Target, an HTH arsR-type domain-containing protein: MLTSVDTDLIRVLADPLRLRIVTLLAKETLCTTHLVEETGARQTNLSNHLKVLREAGVVETEPCGRFTYYKLRADVIASLAGQFAELAESARSAADKKRSCP

Starting minibinder, 72 residues: SEELREAIKKIVRILILLHKVVLPYPGFSKEERKRKLSNLVDLAEYLIEIAGDEDGKKLLEEVKEAIKEANQ

This is the structural model for those sequences.
Amino acid sequence: MLTSVDTDLIRVLADPLRLRIVTLLAKETLCTTHLVEETGARQTNLSNHLKVLREAGVVETEPCGRFTYYKLRADVIASLAGQFAELAESARSAADKKRSCP
Amino acid sequence: SEELREAIKKIVRILILLHKVVLPYPGFSKEERKRKLSNLVDLAEYLIEIAGDEDGKKLLEEVKEAIKEANQ
């Protein structure tokens, strides 16, 4: 069963800051202040990128007192990993299949 | 060609992230995890070689060590 790779999600993750944010959230749930400390990015820049990640379904929010924490949707990322793994498997299987030259 | 190499390096970085999520993900069986991780490593190795991605190579070696430890 061949599935295509989610190109919109790839575009979201290809941004260096967004990739760094997601990598940090893969380890633990963090608030915006923690992400500022870890990345060195300005808070308004981070807020814009977090909005993109949230709208793409990559992260979700959790309230904790007066702070908002961001949590990685691991199922979304795991699904993308499955798509790449299937692509790699298909390419390995296709190594013996070659269309004749015109 | 330099634009293509930079694009490939970005994909390598995404592949590195994917392994970090797959390794602890409870939604995969042990056999599914092992198969998916192997396929992701193989793809990353290929792209690293094509792009000459020396930094990506170092990151992938760390991934391989983490996989080896998790399988113990």

The site is largely helical and nonpolar. Binder helix 1 lies against target L13, L19, V22, T23 and a stretch from A74 to F84. The following loop covers target A78, and helix 2 runs past A85 and A88 to the charged E89 and R92.

All structures and changes in binding are computed, and none has been checked by measurement. Each trial mutates the incumbent, the best design so far, and its mutations are carried forward only if the variant replaces it.

## Trial 1: L18T, L43F

Binder L18 rests on target L80, A81 and F84, and binder L43 on A88. For the L18T/L43F variant, predicted affinity falls relative to the incumbent. No reliable binding geometry emerges. Threonine may be too small and polar for this patch, though the bulkier F43 could also contribute.

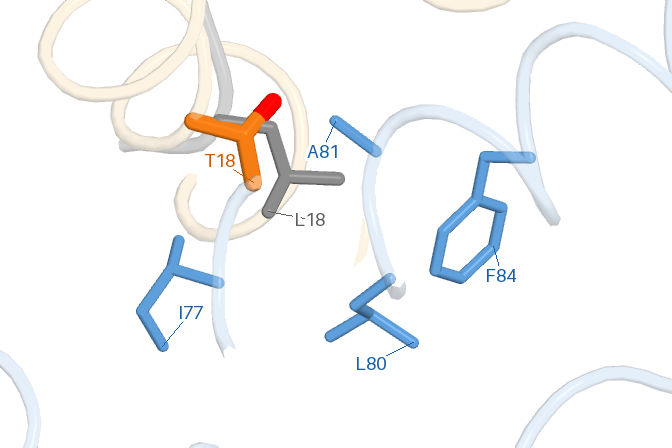
L18T overlaid on the earlier pose near target L80, A81 and F84, with the old side chain gray, the new one orange and target residues blue. Throughout, dashed lines are the polar contacts of just the one model drawn; the discussion ignores those that don't recur across predictions.

## Trial 2: I11Q, L18H, Y25E

Binder I11 grazes target F84 beside the patch that L18 covers, while Y25 lies on target A74, D75 and A78. The I11Q/L18H/Y25E variant loses predicted affinity, and its placement is uncertain. Burying polar groups probably costs hydration, and glutamate might repel target D75.

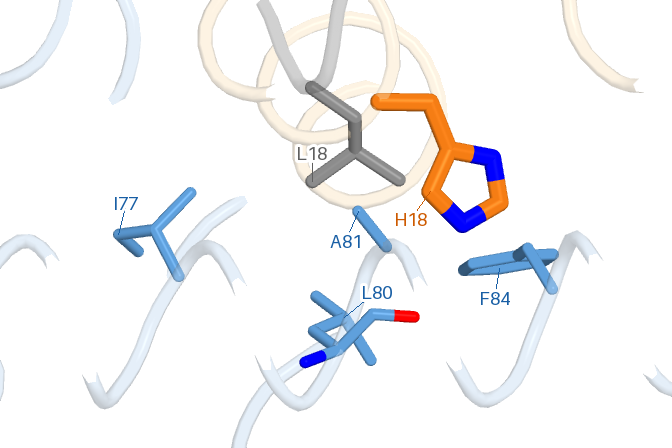
L18H overlaid on the earlier pose near target L80, A81 and F84.

## Trial 3: K36E, L43K

Binder K36 and L43 touch target A85 and A88, respectively. The K36E and L43K substitutions reduce computed affinity. The new contacts are unresolved, but an alanine surface would offer little to a charge replacing leucine.

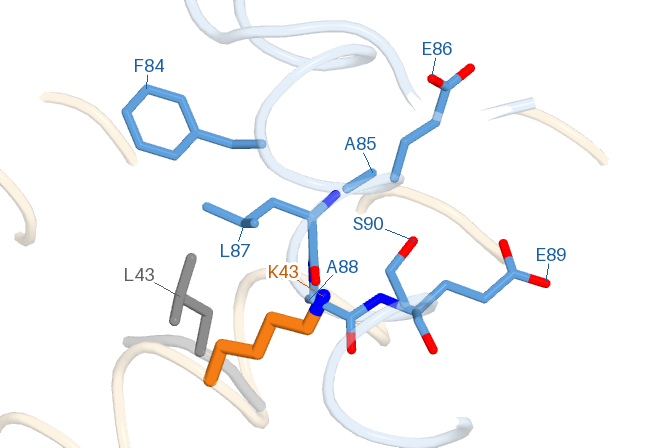
L43K overlaid on the earlier pose near target A85 and A88.

## Trial 4: L18F, V21W, V22L

Binder L18 covers the target's L80 patch, V21 meets target A74 and I77, and V22 brushes target A81. With L18F, V21W and V22L, modelled binding comes out weaker than the incumbent's. The complex is poorly defined; three simultaneous enlargements may crowd the helices apart.

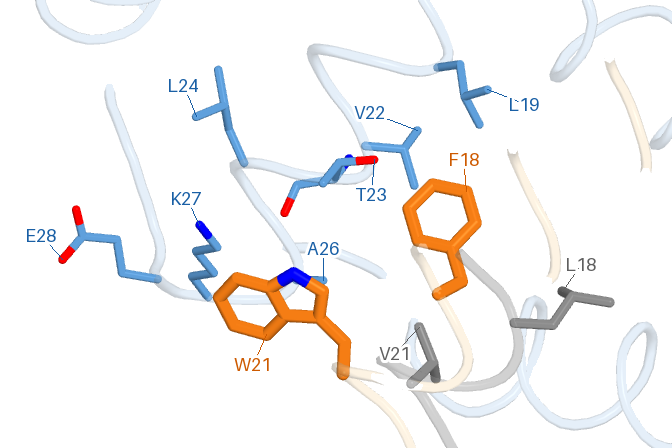
L18F and V21W overlaid on the earlier pose near target V22, T23 and A26.

## Trial 5: K20R, K36R

Binder K20 skims target T23, and K36 lies against target A85. For the K20R/K36R variant, predicted affinity drops. Both mutations preserve charge, and without a dependable pose the loss remains unexplained.

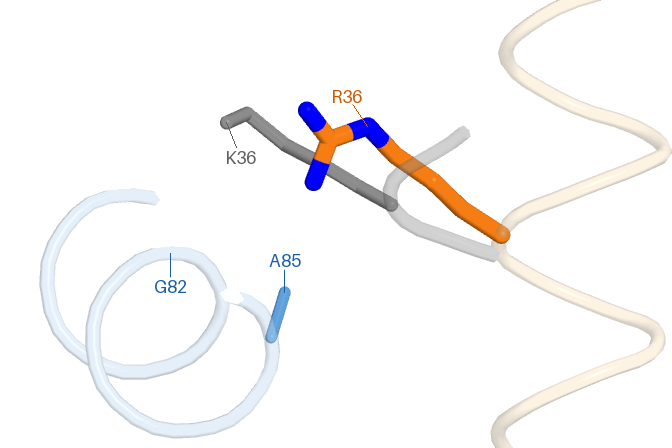
K36R beside target G82 and A85.

## Trial 6: I14W, R35H, N39G

Binder I14 contacts target L13, R35 forms a salt bridge with target E89, and N39 touches target A85 while hydrogen-bonding to R92. The I14W/R35H/N39G variant is predicted to lose affinity. It cannot be placed reliably. Tryptophan's bulk, lost polar pairings and a helix loosened by glycine are all plausible causes.

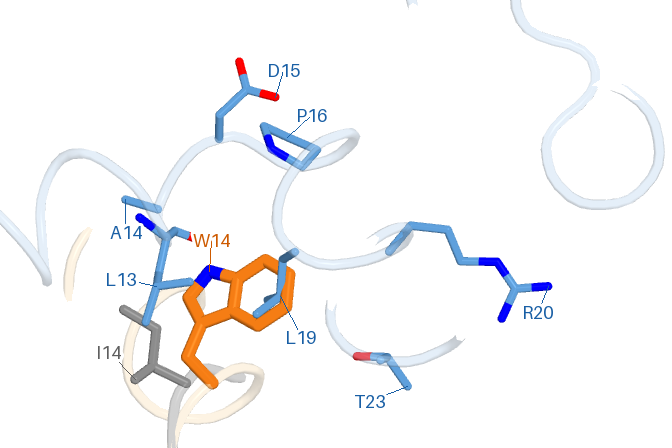
I14W overlaid on the earlier pose near target L13, A14 and L19.

## Trial 7: L17Y, Y25T

Binder L17 sits on target L19, V22 and T23, and Y25 spans target A74, D75 and A78. The L17Y and Y25T substitutions lower expected affinity, leaving the geometry in doubt. Tyrosine may bury an unpaired hydroxyl, or threonine may uncover surface that the old ring shielded.

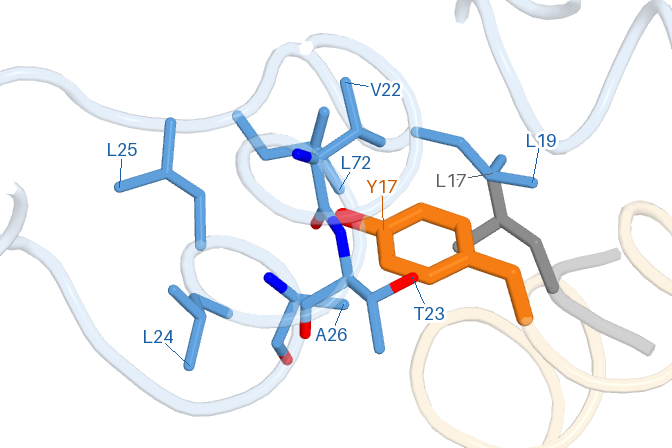
L17Y overlaid on the earlier pose near target L19, V22 and T23.

## Trial 8: I14V, Y25K, F28H

Binder I14 meets target L13, while the loop aromatics Y25 and F28 share target A78. With I14V, Y25K and F28H, computed binding is weaker than the incumbent's. No clear arrangement results. Each mutation gives up hydrophobic character, which may account for the loss.

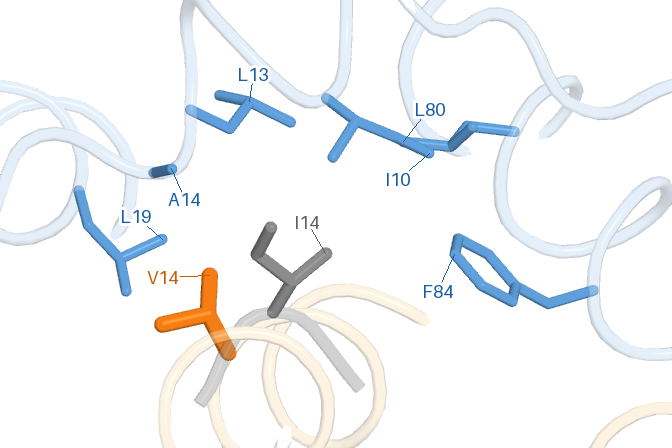
I14V overlaid on the earlier pose near target I10, L13 and A14.

## Trial 9: E31K, D42A

Binder E31 has no lasting target contact, whereas D42 forms a salt bridge with target R92. For the E31K/D42A variant, modelled affinity falls. The pose is uncertain, but alanine cannot keep that bridge, and a more positive helix may suit R92 less well.

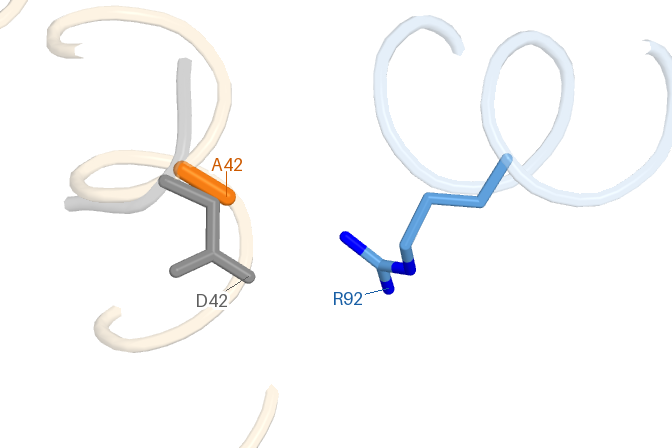
D42A beside target R92.

## Trial 10: F28L, K36A, D42K

Binder F28, K36 and D42 engage target A78, A85 and R92, respectively. The F28L/K36A/D42K variant loses computed affinity and lacks a well-defined placement. Repulsion between the new lysine and target R92 is a reasonable suspect, although the two smaller side chains may matter too.

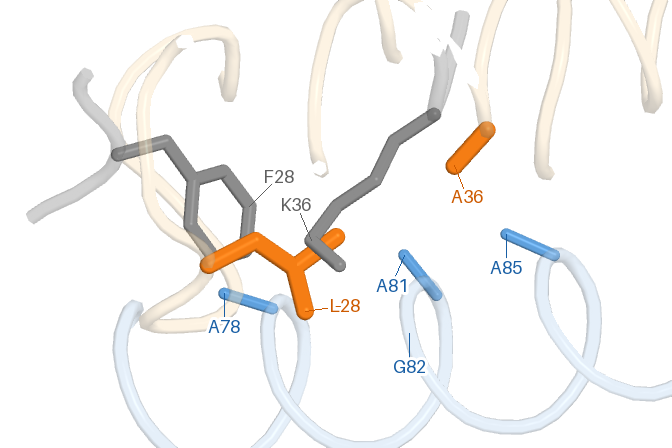
K36A and F28L overlaid on the earlier pose near target A78 and A85.

## Trial 11: L17F, P24K

Binder L17 touches target L19, V22 and T23; P24 has no steady partner on the target. The L17F and P24K substitutions greatly enhance predicted affinity, and this variant becomes the incumbent.

F17 keeps the leucine's contacts and also reaches target L72 and I77, while K24 hydrogen-bonds to the backbone of target A26. The ring probably fills a nonpolar recess more completely, without the hydroxyl that tyrosine brings. Replacing proline may also help the end of helix 1, so neither mutation can take sole credit.

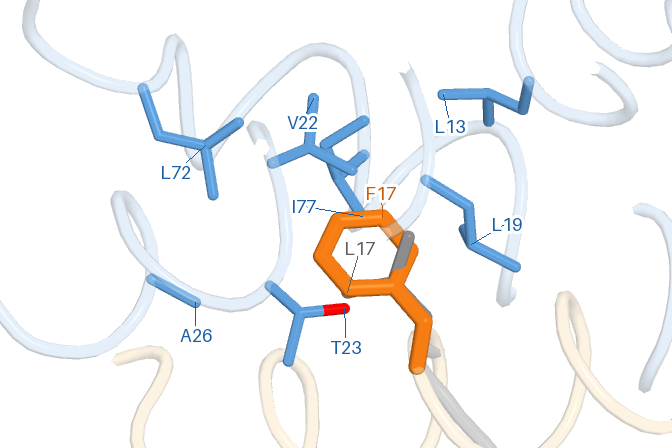
L17F among target L19, V22, T23, L72 and I77.

## Trial 12: K10L, I14V, L40K

Binder K10 grazes target A14, I14 contacts target I10, L13 and A14, and L40 rests on target F84 and A85. With K10L, I14V and L40K, predicted binding comes out far weaker than the incumbent's. New contacts cannot be assigned. A charge beside target F84 is probably costly, and valine may leave a gap.

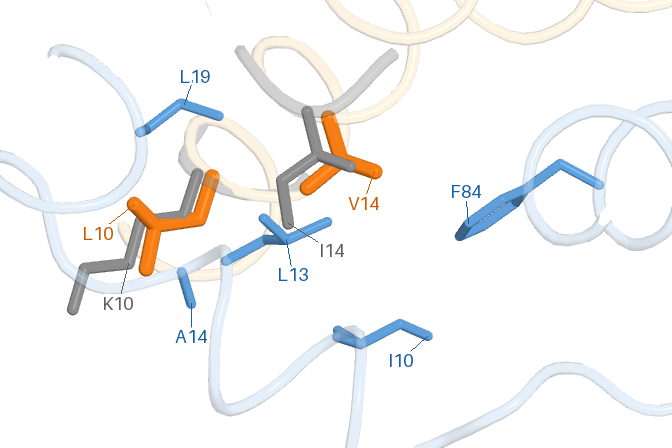
I14V and K10L overlaid on the earlier pose near target I10, L13 and A14.

## Trial 13: R5K, H19M, D55E

Binder R5 and H19, in helix 1, and D55, in helix 3, make no sustained contact with the target. For the R5K/H19M/D55E variant, computed affinity rises, and all three mutations are kept. The new residues also stay off the interface, so contacts do not explain the gain; an effect on the binder's own fold is possible.

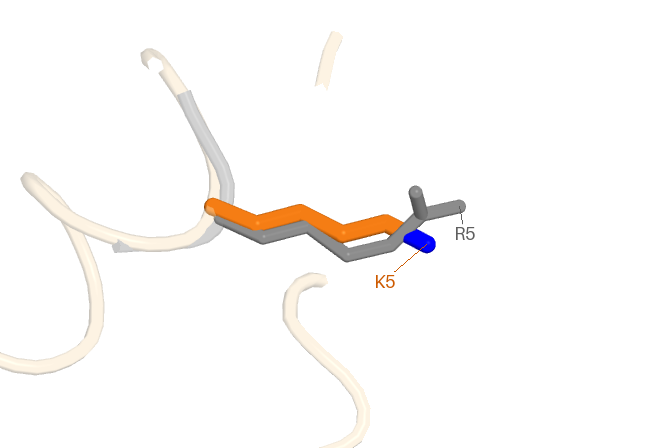
R5K, with no target residue close enough to draw.

## Trial 14: K20Y, K36V

Binder K20 lightly touches target T23, and K36 meets target A85. The K20Y/K36V variant roughly keeps its predicted affinity, and the incumbent stays.

Y20 finds no steady partner, while V36 contacts target A81 and A85. Binder R35 and N39 gain contact with target E89, and N39 with A88, but binder L40 leaves target F84 and A85. These shifts may cancel, and neither lysine appears indispensable.

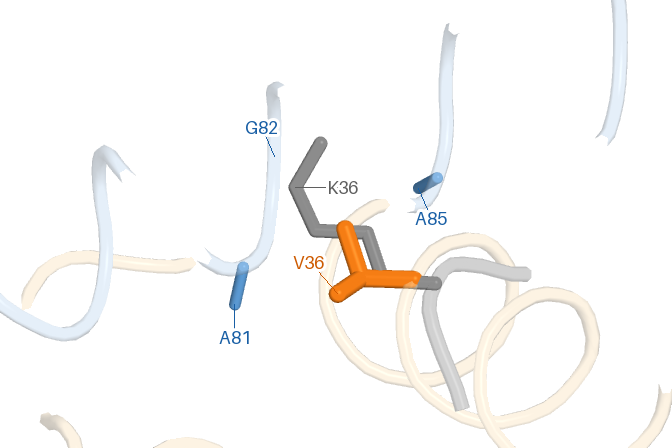
K36V beside target A81, G82 and A85.

## Trial 15: I11T, L15F

Binder I11 brushes target I10 and F84, and L15 presses against that same F84. The I11T and L15F substitutions sharply reduce modelled affinity.

T11 loses touch with the target, while F15 still meets F84. Binder I14, V21 and K36 pick up target L19, A74 and G82, respectively, and binder L40 parts from F84 and A85. The larger ring may shift the fit, but L40 also disengages in trial 14 without a net penalty, so the contacts do not fully explain the drop.

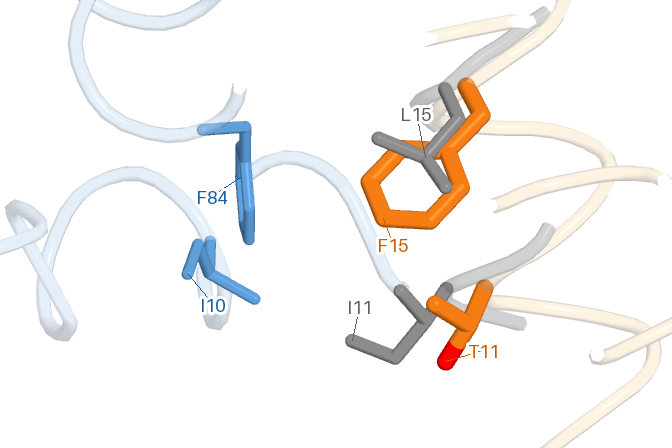
L15F and I11T beside target I10 and F84.

## Trial 16: L4M, I50V, L59M

Binder L4, I50 and L59, one in each helix, have no persistent target contacts. With L4M, I50V and L59M, predicted binding comes out stronger, and the variant replaces the incumbent. The replacements do not engage the target either. Adjusted packing between the binder's helices could be responsible, but this is conjecture.

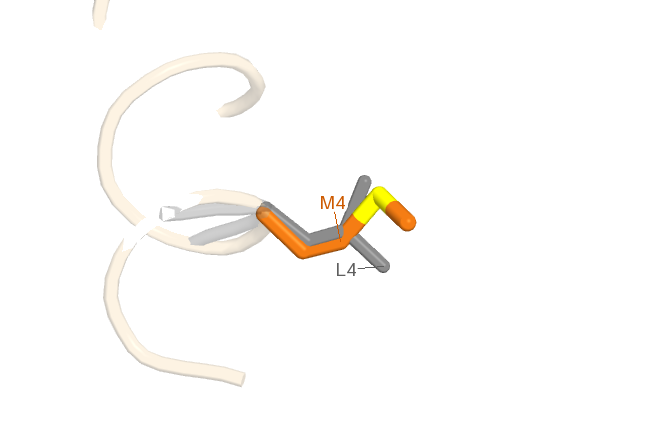
L4M, with no target residue near enough to show.

## Trial 17: F17K, L18V, L43V

Binder F17 nestles among target L13, L19, V22, T23, L72 and I77; L18 covers target L80, A81 and F84; and L43 touches target A88. For the F17K/L18V/L43V variant, predicted affinity falls steeply. No trustworthy pose remains. Lysine would put a charge in a nonpolar recess, and the valines probably reach less far than the leucines.

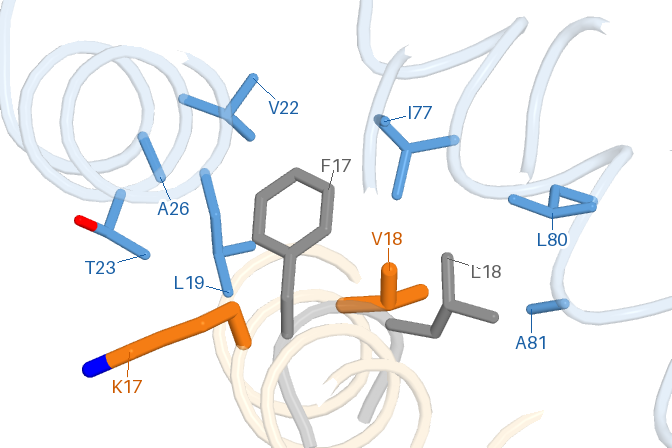
F17K and L18V near target L19, V22, I77 and L80.

## The resulting design

The best design is the variant from trial 16, predicted to bind far more strongly than the start. It carries L4M, R5K, L17F, H19M, P24K, I50V, D55E and L59M.

Final sequence: SEEMKEAIKKIVRILIFLMKVVLKYPGFSKEERKRKLSNLVDLAEYLIEVAGDEEGKKMLEEVKEAIKEANQ

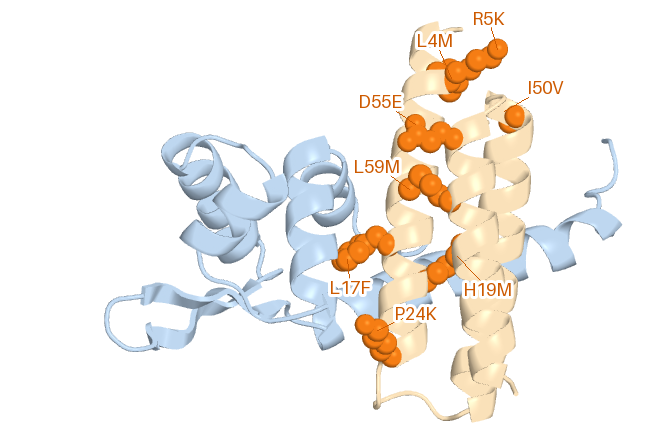
The final complex, with the target pale blue, the binder pale orange and side chains that differ from the start as orange spheres.

The final interface is modelled with confidence, and the predictions favor a closely fitted hydrophobic face on binder helix 1. Phenylalanine at 17 reaches target L72 and I77, flanked by aliphatic I14, L15, L18 and V21. K24 accompanies F17 in the largest gain, although its hydrogen bond is not among the final contacts.

In the binder's loop, the favored designs retain aromatic Y25 and F28 over target A78. On helix 2 they keep leucines at 40 and 43 against target F84 and A88, with N39 and D42 offering target R92 a hydrogen bond and a negative charge. Binder positions 20 and 36 allow some variation, and mutations away from the interface can help.

The predictions argue against charged or polar residues on the hydrophobic face, shortening its side chains, enlarging several at once, or removing the acid opposite target R92. Because every trial combines mutations, these preferences describe patterns rather than the isolated effect of any one residue.